# Refining a minibinder against UPF0235 protein SYO3AOP1_0257

The target is UPF0235 protein SYO3AOP1_0257: MSKRSIVKSISSSKTLANVLQKVADKKNEIILQIYAKPGAKRNKVTDISVEFIGIQLAAQPRDGKANDELLSYLSELFNIKKSGICMIRGDTSRIKTIKVSTDKSEDDIRSLLESEINS

The starting minibinder is: QSIAEIAERIARRGLAREDFPPEDREALIRQRAELALARYFEENPGLSEGERQRRLQEVERIVREARRELYANQ

Computed backbone of the complex, before any changes:
Amino acid sequence: MSKRSIVKSISSSKTLANVLQKVADKKNEIILQIYAKPGAKRNKVTDISVEFIGIQLAAQPRDGKANDELLSYLSELFNIKKSGICMIRGDTSRIKTIKVSTDKSEDDIRSLLESEINS
Amino acid sequence: QSIAEIAERIARRGLAREDFPPEDREALIRQRAELALARYFEENPGLSEGERQRRLQEVERIVREARRELYANQ
Repeated sequence: MSKRSIVKSISSSKTLANVLQKVADKKNEIILQIYAKPGAKRNKVTDISVEFIGIQLAAQPRDGKANDELLSYLSELFNIKKSGICMIRGDTSRIKTIKVSTDKSEDDIRSLLESEINS
Repeated sequence: QSIAEIAERIARRGLAREDFPPEDREALIRQRAELALARYFEENPGLSEGERQRRLQEVERIVREARRELYANQ
């Protein structure tokens, strides 16, 4: 399988579902697969691959500060209340599964993430 | 495709992430296997409690074996 085939798959709404995924039969919930990189100078979406959204965070990786920074960053980026963004797995790991409760579409979320890479 | 086959594929892919340190590979495997199992139960709501427990045990065994392999060279 070529790298172009993988990139083409990522660019469609169905393929982005590998990293942005609706929970089955639940409207308004999107799952994000995130690789978190604490200790950076500023918050940034660094890349989107087939498997992960790479996010660097301006916070140290201790006492939950990086987790709180990640949730706050996503809240601001998606313009969604922080209560609508929940870490469901990865509390002590760089690999994180985040649930986003929103009426925004997967395409809207994808566009916001892609825009942040290019900003 | 069986849940065991799905979990085995998750484990193989995670173990192959040589760009990740062992603890990240372990977390990747466990999180994805748990998510896959949850989706499997949602897609198969008619499973009995015994059937659900057998599937859980199959997936837990696969994750445990992957963890063991991951740390075998510590």

Every structure and outcome described here is a model's prediction, not an experimental measurement.

## The loop and the charged contacts

The first variant is R17W/E42R. In the binder's loop, R17 forms a salt bridge with target E51, while E42 in helix 2 grazes target V23 and A24. Predicted affinity is lower than for the starting design, which remains the baseline. No reliable pose emerges, possibly because tryptophan cannot replace the charge pair.

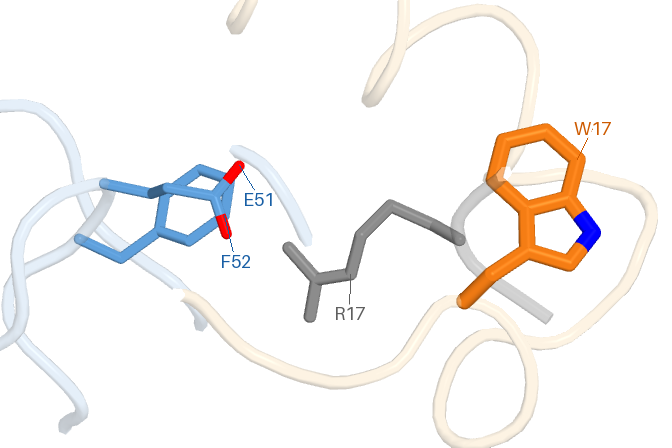
R17W beside target E51 and F52, with the old side chain gray, the new one orange and target residues blue. Here and below, any dashes link polar atoms that lie close in one sampled model; the discussion ignores those that don't recur across predictions.

E23D/E34L alters two helix 2 glutamates that form salt bridges with target R94 and R89, respectively. The pair is predicted to impair binding greatly. The binder's placement becomes uncertain; shortening one acid and removing the other may compromise both bridges.

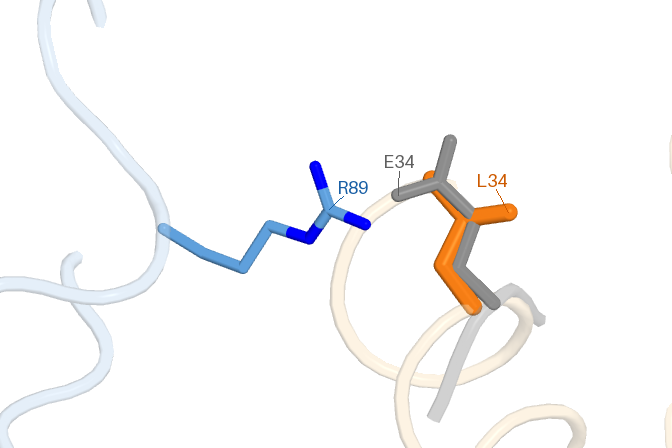
E34L beside target R89.

R68E reverses a charge in helix 3, at a position with no lasting target contact. Predicted affinity is about the same, and the swap is not kept. The pose shifts and binder R32 gains a hydrogen bond to target Q33, but E68 also stays off the target, probably explaining the tolerance.

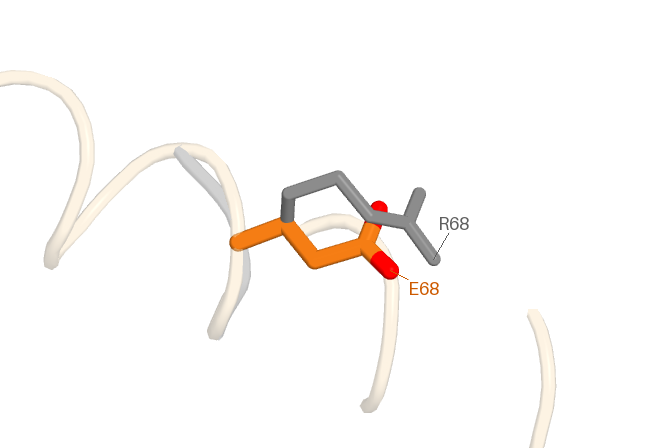
R68E, with no target residue nearby.

## Helix 2 and the target's strands

L35Q replaces a leucine that only brushes target Q21 and Q33. Predicted affinity is essentially unchanged, so the baseline stands. Glutamine lightly touches target Q33 and T97, and some neighboring contacts with target I95 and E51 lapse. Position 35 seems to contribute little in this pose.

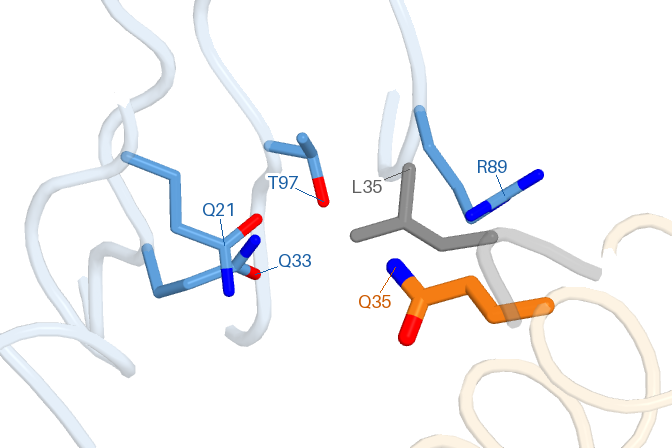
L35Q among target Q21, Q33, R89 and T97.

In A27L/R39Y, the original alanine rests on target I95 and the arginine skims target Q21. These swaps are predicted to impair binding. The pose is unresolved; leucine may be too large for the space beside I95, although tyrosine could also be responsible.

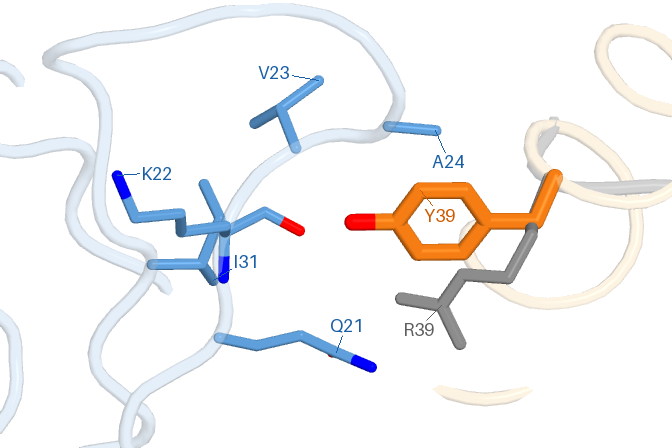
R39Y near target Q21, V23 and I31.

L28R/R39V changes the same arginine along with L28, which lies against target F52. Predicted affinity is much lower. No convincing complex forms, plausibly because a charged group is costly to bury where leucine sat.

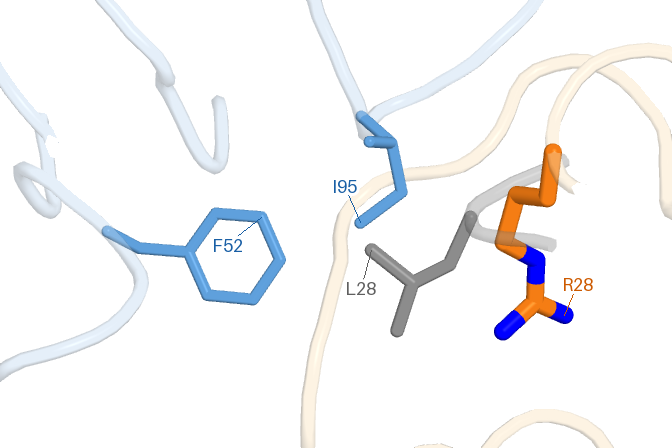
L28R beside target F52 and I95.

Q31K replaces a glutamine that packs against target R89 and I95 and hydrogen-bonds to target T97 and the I95 backbone. This single swap is predicted to impair binding severely. The binder cannot be placed reliably. Lysine lacks the amide's ability to both donate and accept hydrogen bonds, and R89 may repel it.

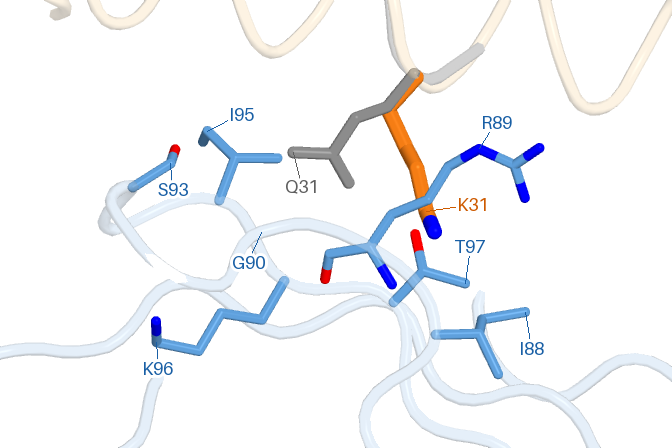
Q31K among target R89, I95 and T97.

## Around target E51 and F52

R17W now appears alone, replacing the salt-bridge partner of target E51. Predicted affinity is far lower. Again there is no dependable pose, which suggests that this swap is enough to explain the loss with R17W/E42R.

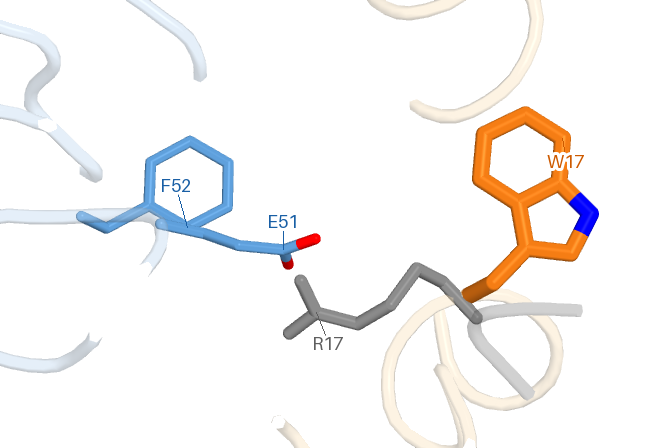
R17W near target E51 and F52.

L28V/Q31M changes the leucine on target F52 and the glutamine bonded to target I95 and T97. Together they are predicted to impair binding. The pose is uncertain, but valine's shorter reach and methionine's lack of an amide are both plausible causes.

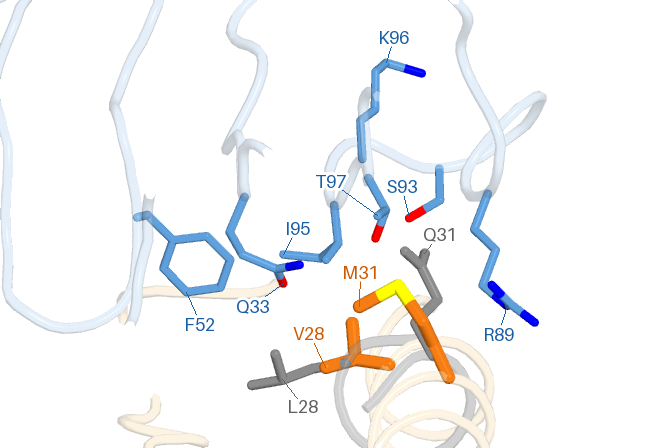
L28V/Q31M near target F52, I95 and T97.

R32S shortens a helix 2 residue that engages target E51 through packing, a salt bridge and a hydrogen bond to its backbone. Predicted affinity is much higher, and this variant becomes the baseline. Serine hydrogen-bonds to target Q33 and the binder resettles: R17 meets target F52, L28 moves from F52 to target I95, L35 meets target I31, and F20 leaves I95. Despite its contacts, the bulky arginine may have prevented a better overall fit.

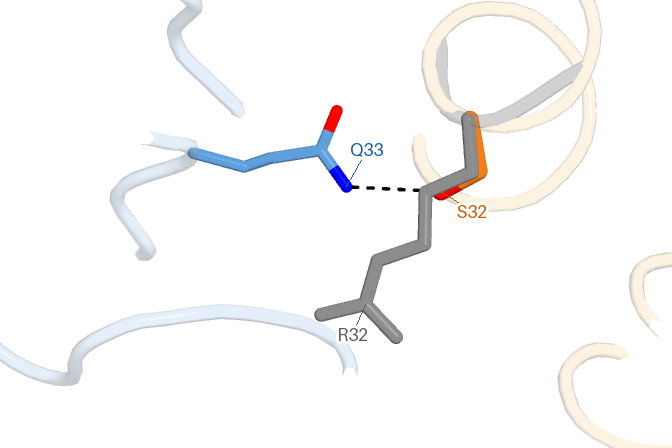
R32S beside target Q33.

## The helices and their nonpolar contacts

G14A adds a methyl group in helix 1, where glycine makes no persistent target contact. The swap is predicted to impair binding. Alanine makes none either, but the pose shifts and binder A38 loses its packing on target L20, suggesting an indirect effect through the binder's shape.

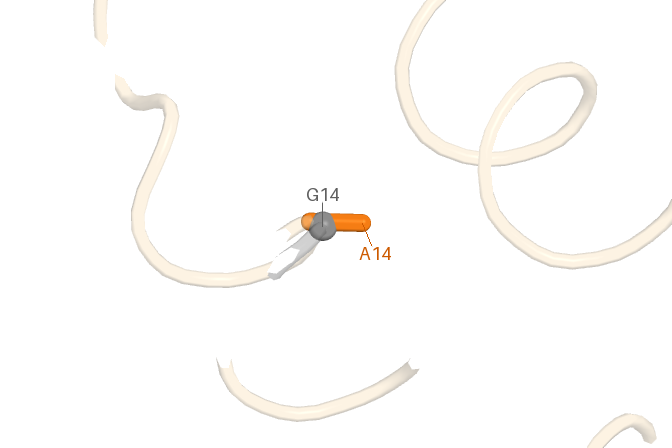
G14A, with no target residue nearby.

L28G/E60M replaces the leucine now resting on target I95 and a helix 3 glutamate with no steady target partner. Predicted affinity is far lower. No trustworthy pose remains; glycine removes the nonpolar side chain and may also loosen helix 2.

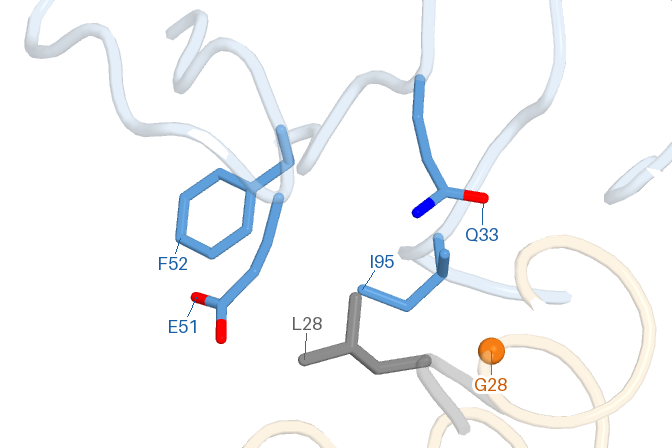
L28G near target Q33, E51, F52 and I95.

F41P replaces a helix 2 ring that lies on target L20. It is predicted to impair binding greatly. Proline makes no stable contact, and binder A38 also leaves L20, although the shifted binder gains packing on target E51 and Q21. Proline probably distorts the helix as well as removing the ring.

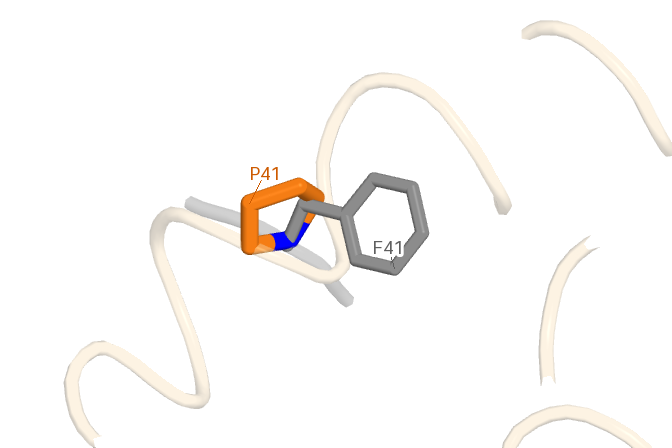
F41P, with no target residue close enough to draw.

F20I/P22V changes a loop residue that sits against target Y35 and F52, and a proline early in helix 2 that stays off the target. Predicted affinity is higher, and both swaps join the baseline. Isoleucine keeps both aromatic partners, while valine has no steady partner. In the adjusted pose, binder R17 hydrogen-bonds to target S49 and L28 reaches target E51 and F52, though binder E23 and Q31 lose contacts. The loop may sit better, but neither swap can be credited alone.

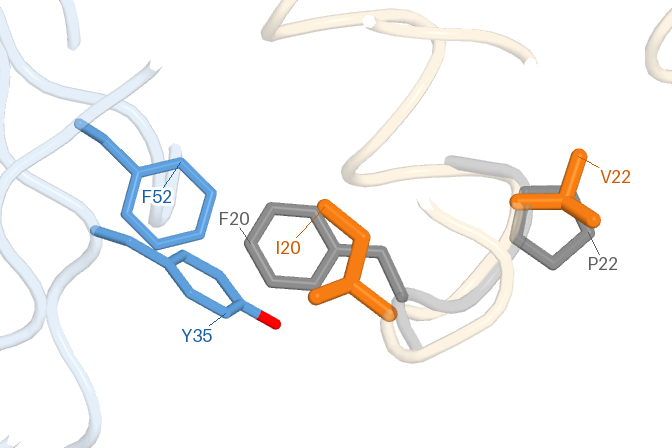
F20I/P22V with target Y35 and F52.

## Helix 1 and the flanks of the interface

In R13E/L35N, the original helix 1 arginine touches target V50 and E51, and the leucine touches target I31. Predicted affinity is much lower. E13 retains only V50, N35 hydrogen-bonds to target Q33, and binder R17 trades its bonds to target S49 and E51 for a salt bridge with target D47. New polar contacts apparently fail to offset repulsion from E51, lost packing on I31, or both. The earlier tolerance of L35Q came before leucine had settled on I31.

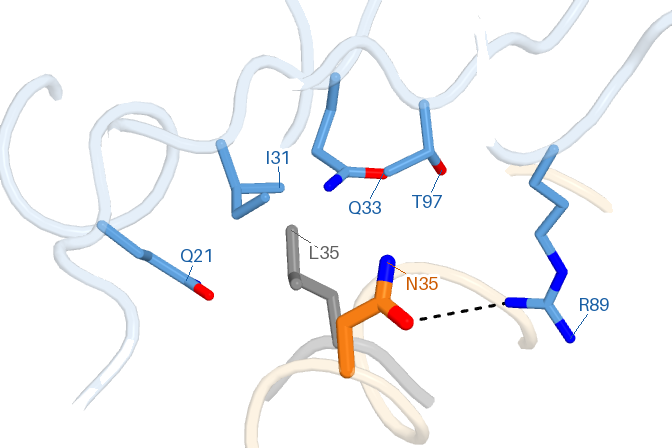
L35N among target I31, Q33 and T97.

E8R/L15A alters two helix 1 residues that lack steady target contacts. The pair is predicted to improve binding and is carried forward. The pose shifts, but neither new residue engages the target, so the contacts do not explain the gain.

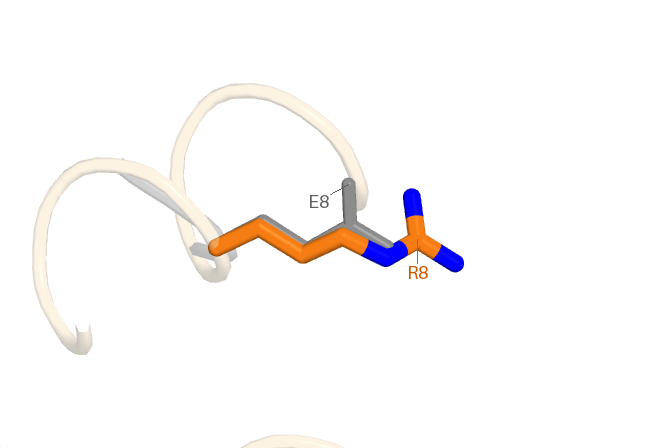
E8R, with no target residue nearby.

L37W/A38W enlarges two helix 2 residues that pack against target L20, with A38 also touching target V23. Predicted affinity is lower than the baseline's. W37 has no lasting contact, W38 meets target I31, I88 and K99 instead, and helix 1 gains contacts with target V50 and E51. The rings seem too bulky together to preserve the fit around L20.

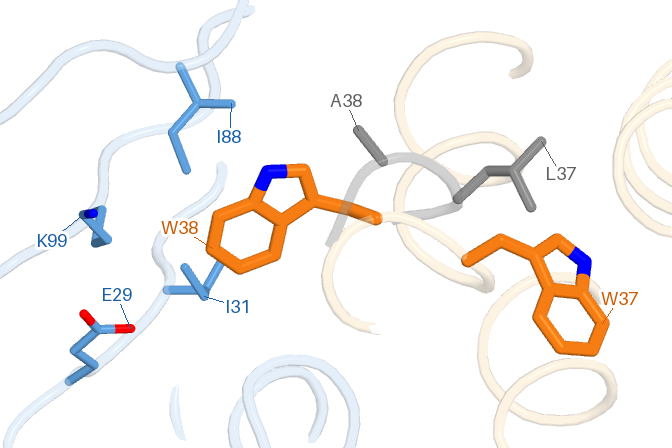
L37W/A38W with target E29, I31, I88 and K99.

R17H/R39H replaces two arginines. R17 hydrogen-bonds to target S49, pairs with target E51 and packs against E51 and F52, whereas R39 has no steady partner. The variant is predicted to impair binding. H17 keeps the packing and hydrogen-bonds to E51, H39 stays free, and binder I20 leaves target F52. Histidine is shorter and mostly neutral, so the missing salt bridge and S49 bond are likely contributors.

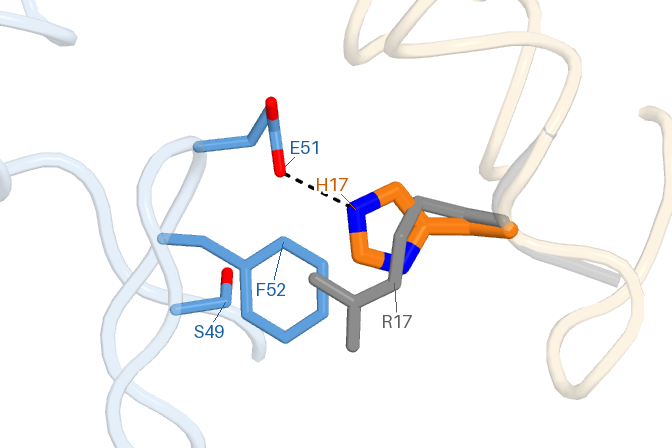
R17H beside target S49, E51 and F52.

## The whole interface

The best design carries E8R/L15A/F20I/P22V/R32S, and its predicted affinity is far higher than the starting design's. Its sequence is: QSIAEIARRIARRGAAREDIPVEDREALIRQSAELALARYFEENPGLSEGERQRRLQEVERIVREARRELYANQ

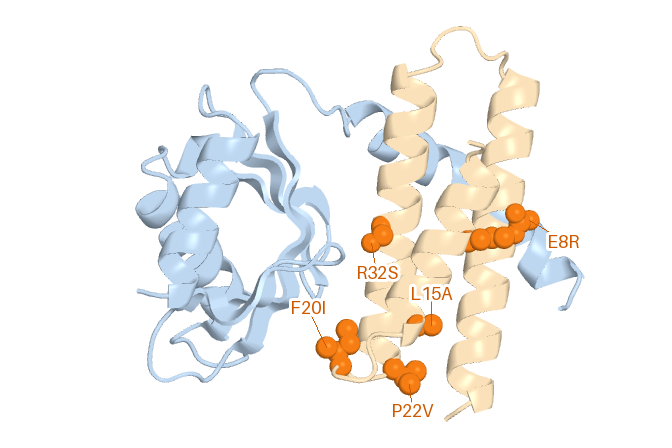
The final complex, with the target pale blue, the binder pale orange and side chains that differ from the start as orange spheres.

In this confidently modelled interface, the predictions favor nonpolar packing from the binder's loop and helix 2. I20 covers target Y35 and F52, a small A27 sits on target I95, L28 spans target F52 and I95, and L35 meets target I31. Farther along, binder L37, A38 and F41 gather around target L20.

They also favor specific polar partners: arginine at 17 for target E51 and S49, glutamine at 31 for target T97 and the I95 backbone, and a small serine at 32 for target Q33. Acids at 23 and 24 face target R94, and another at 34 faces target R89.

The predictions argue against tryptophan at 17, lysine at 31, arginine at 32, proline at 41 and alanine in place of G14. With less certainty, because the swaps came in pairs, they also discourage shrinking or charging L28, placing an acid at 13, making L35 polar once it packs, and adding bulk at 27, 37 or 38.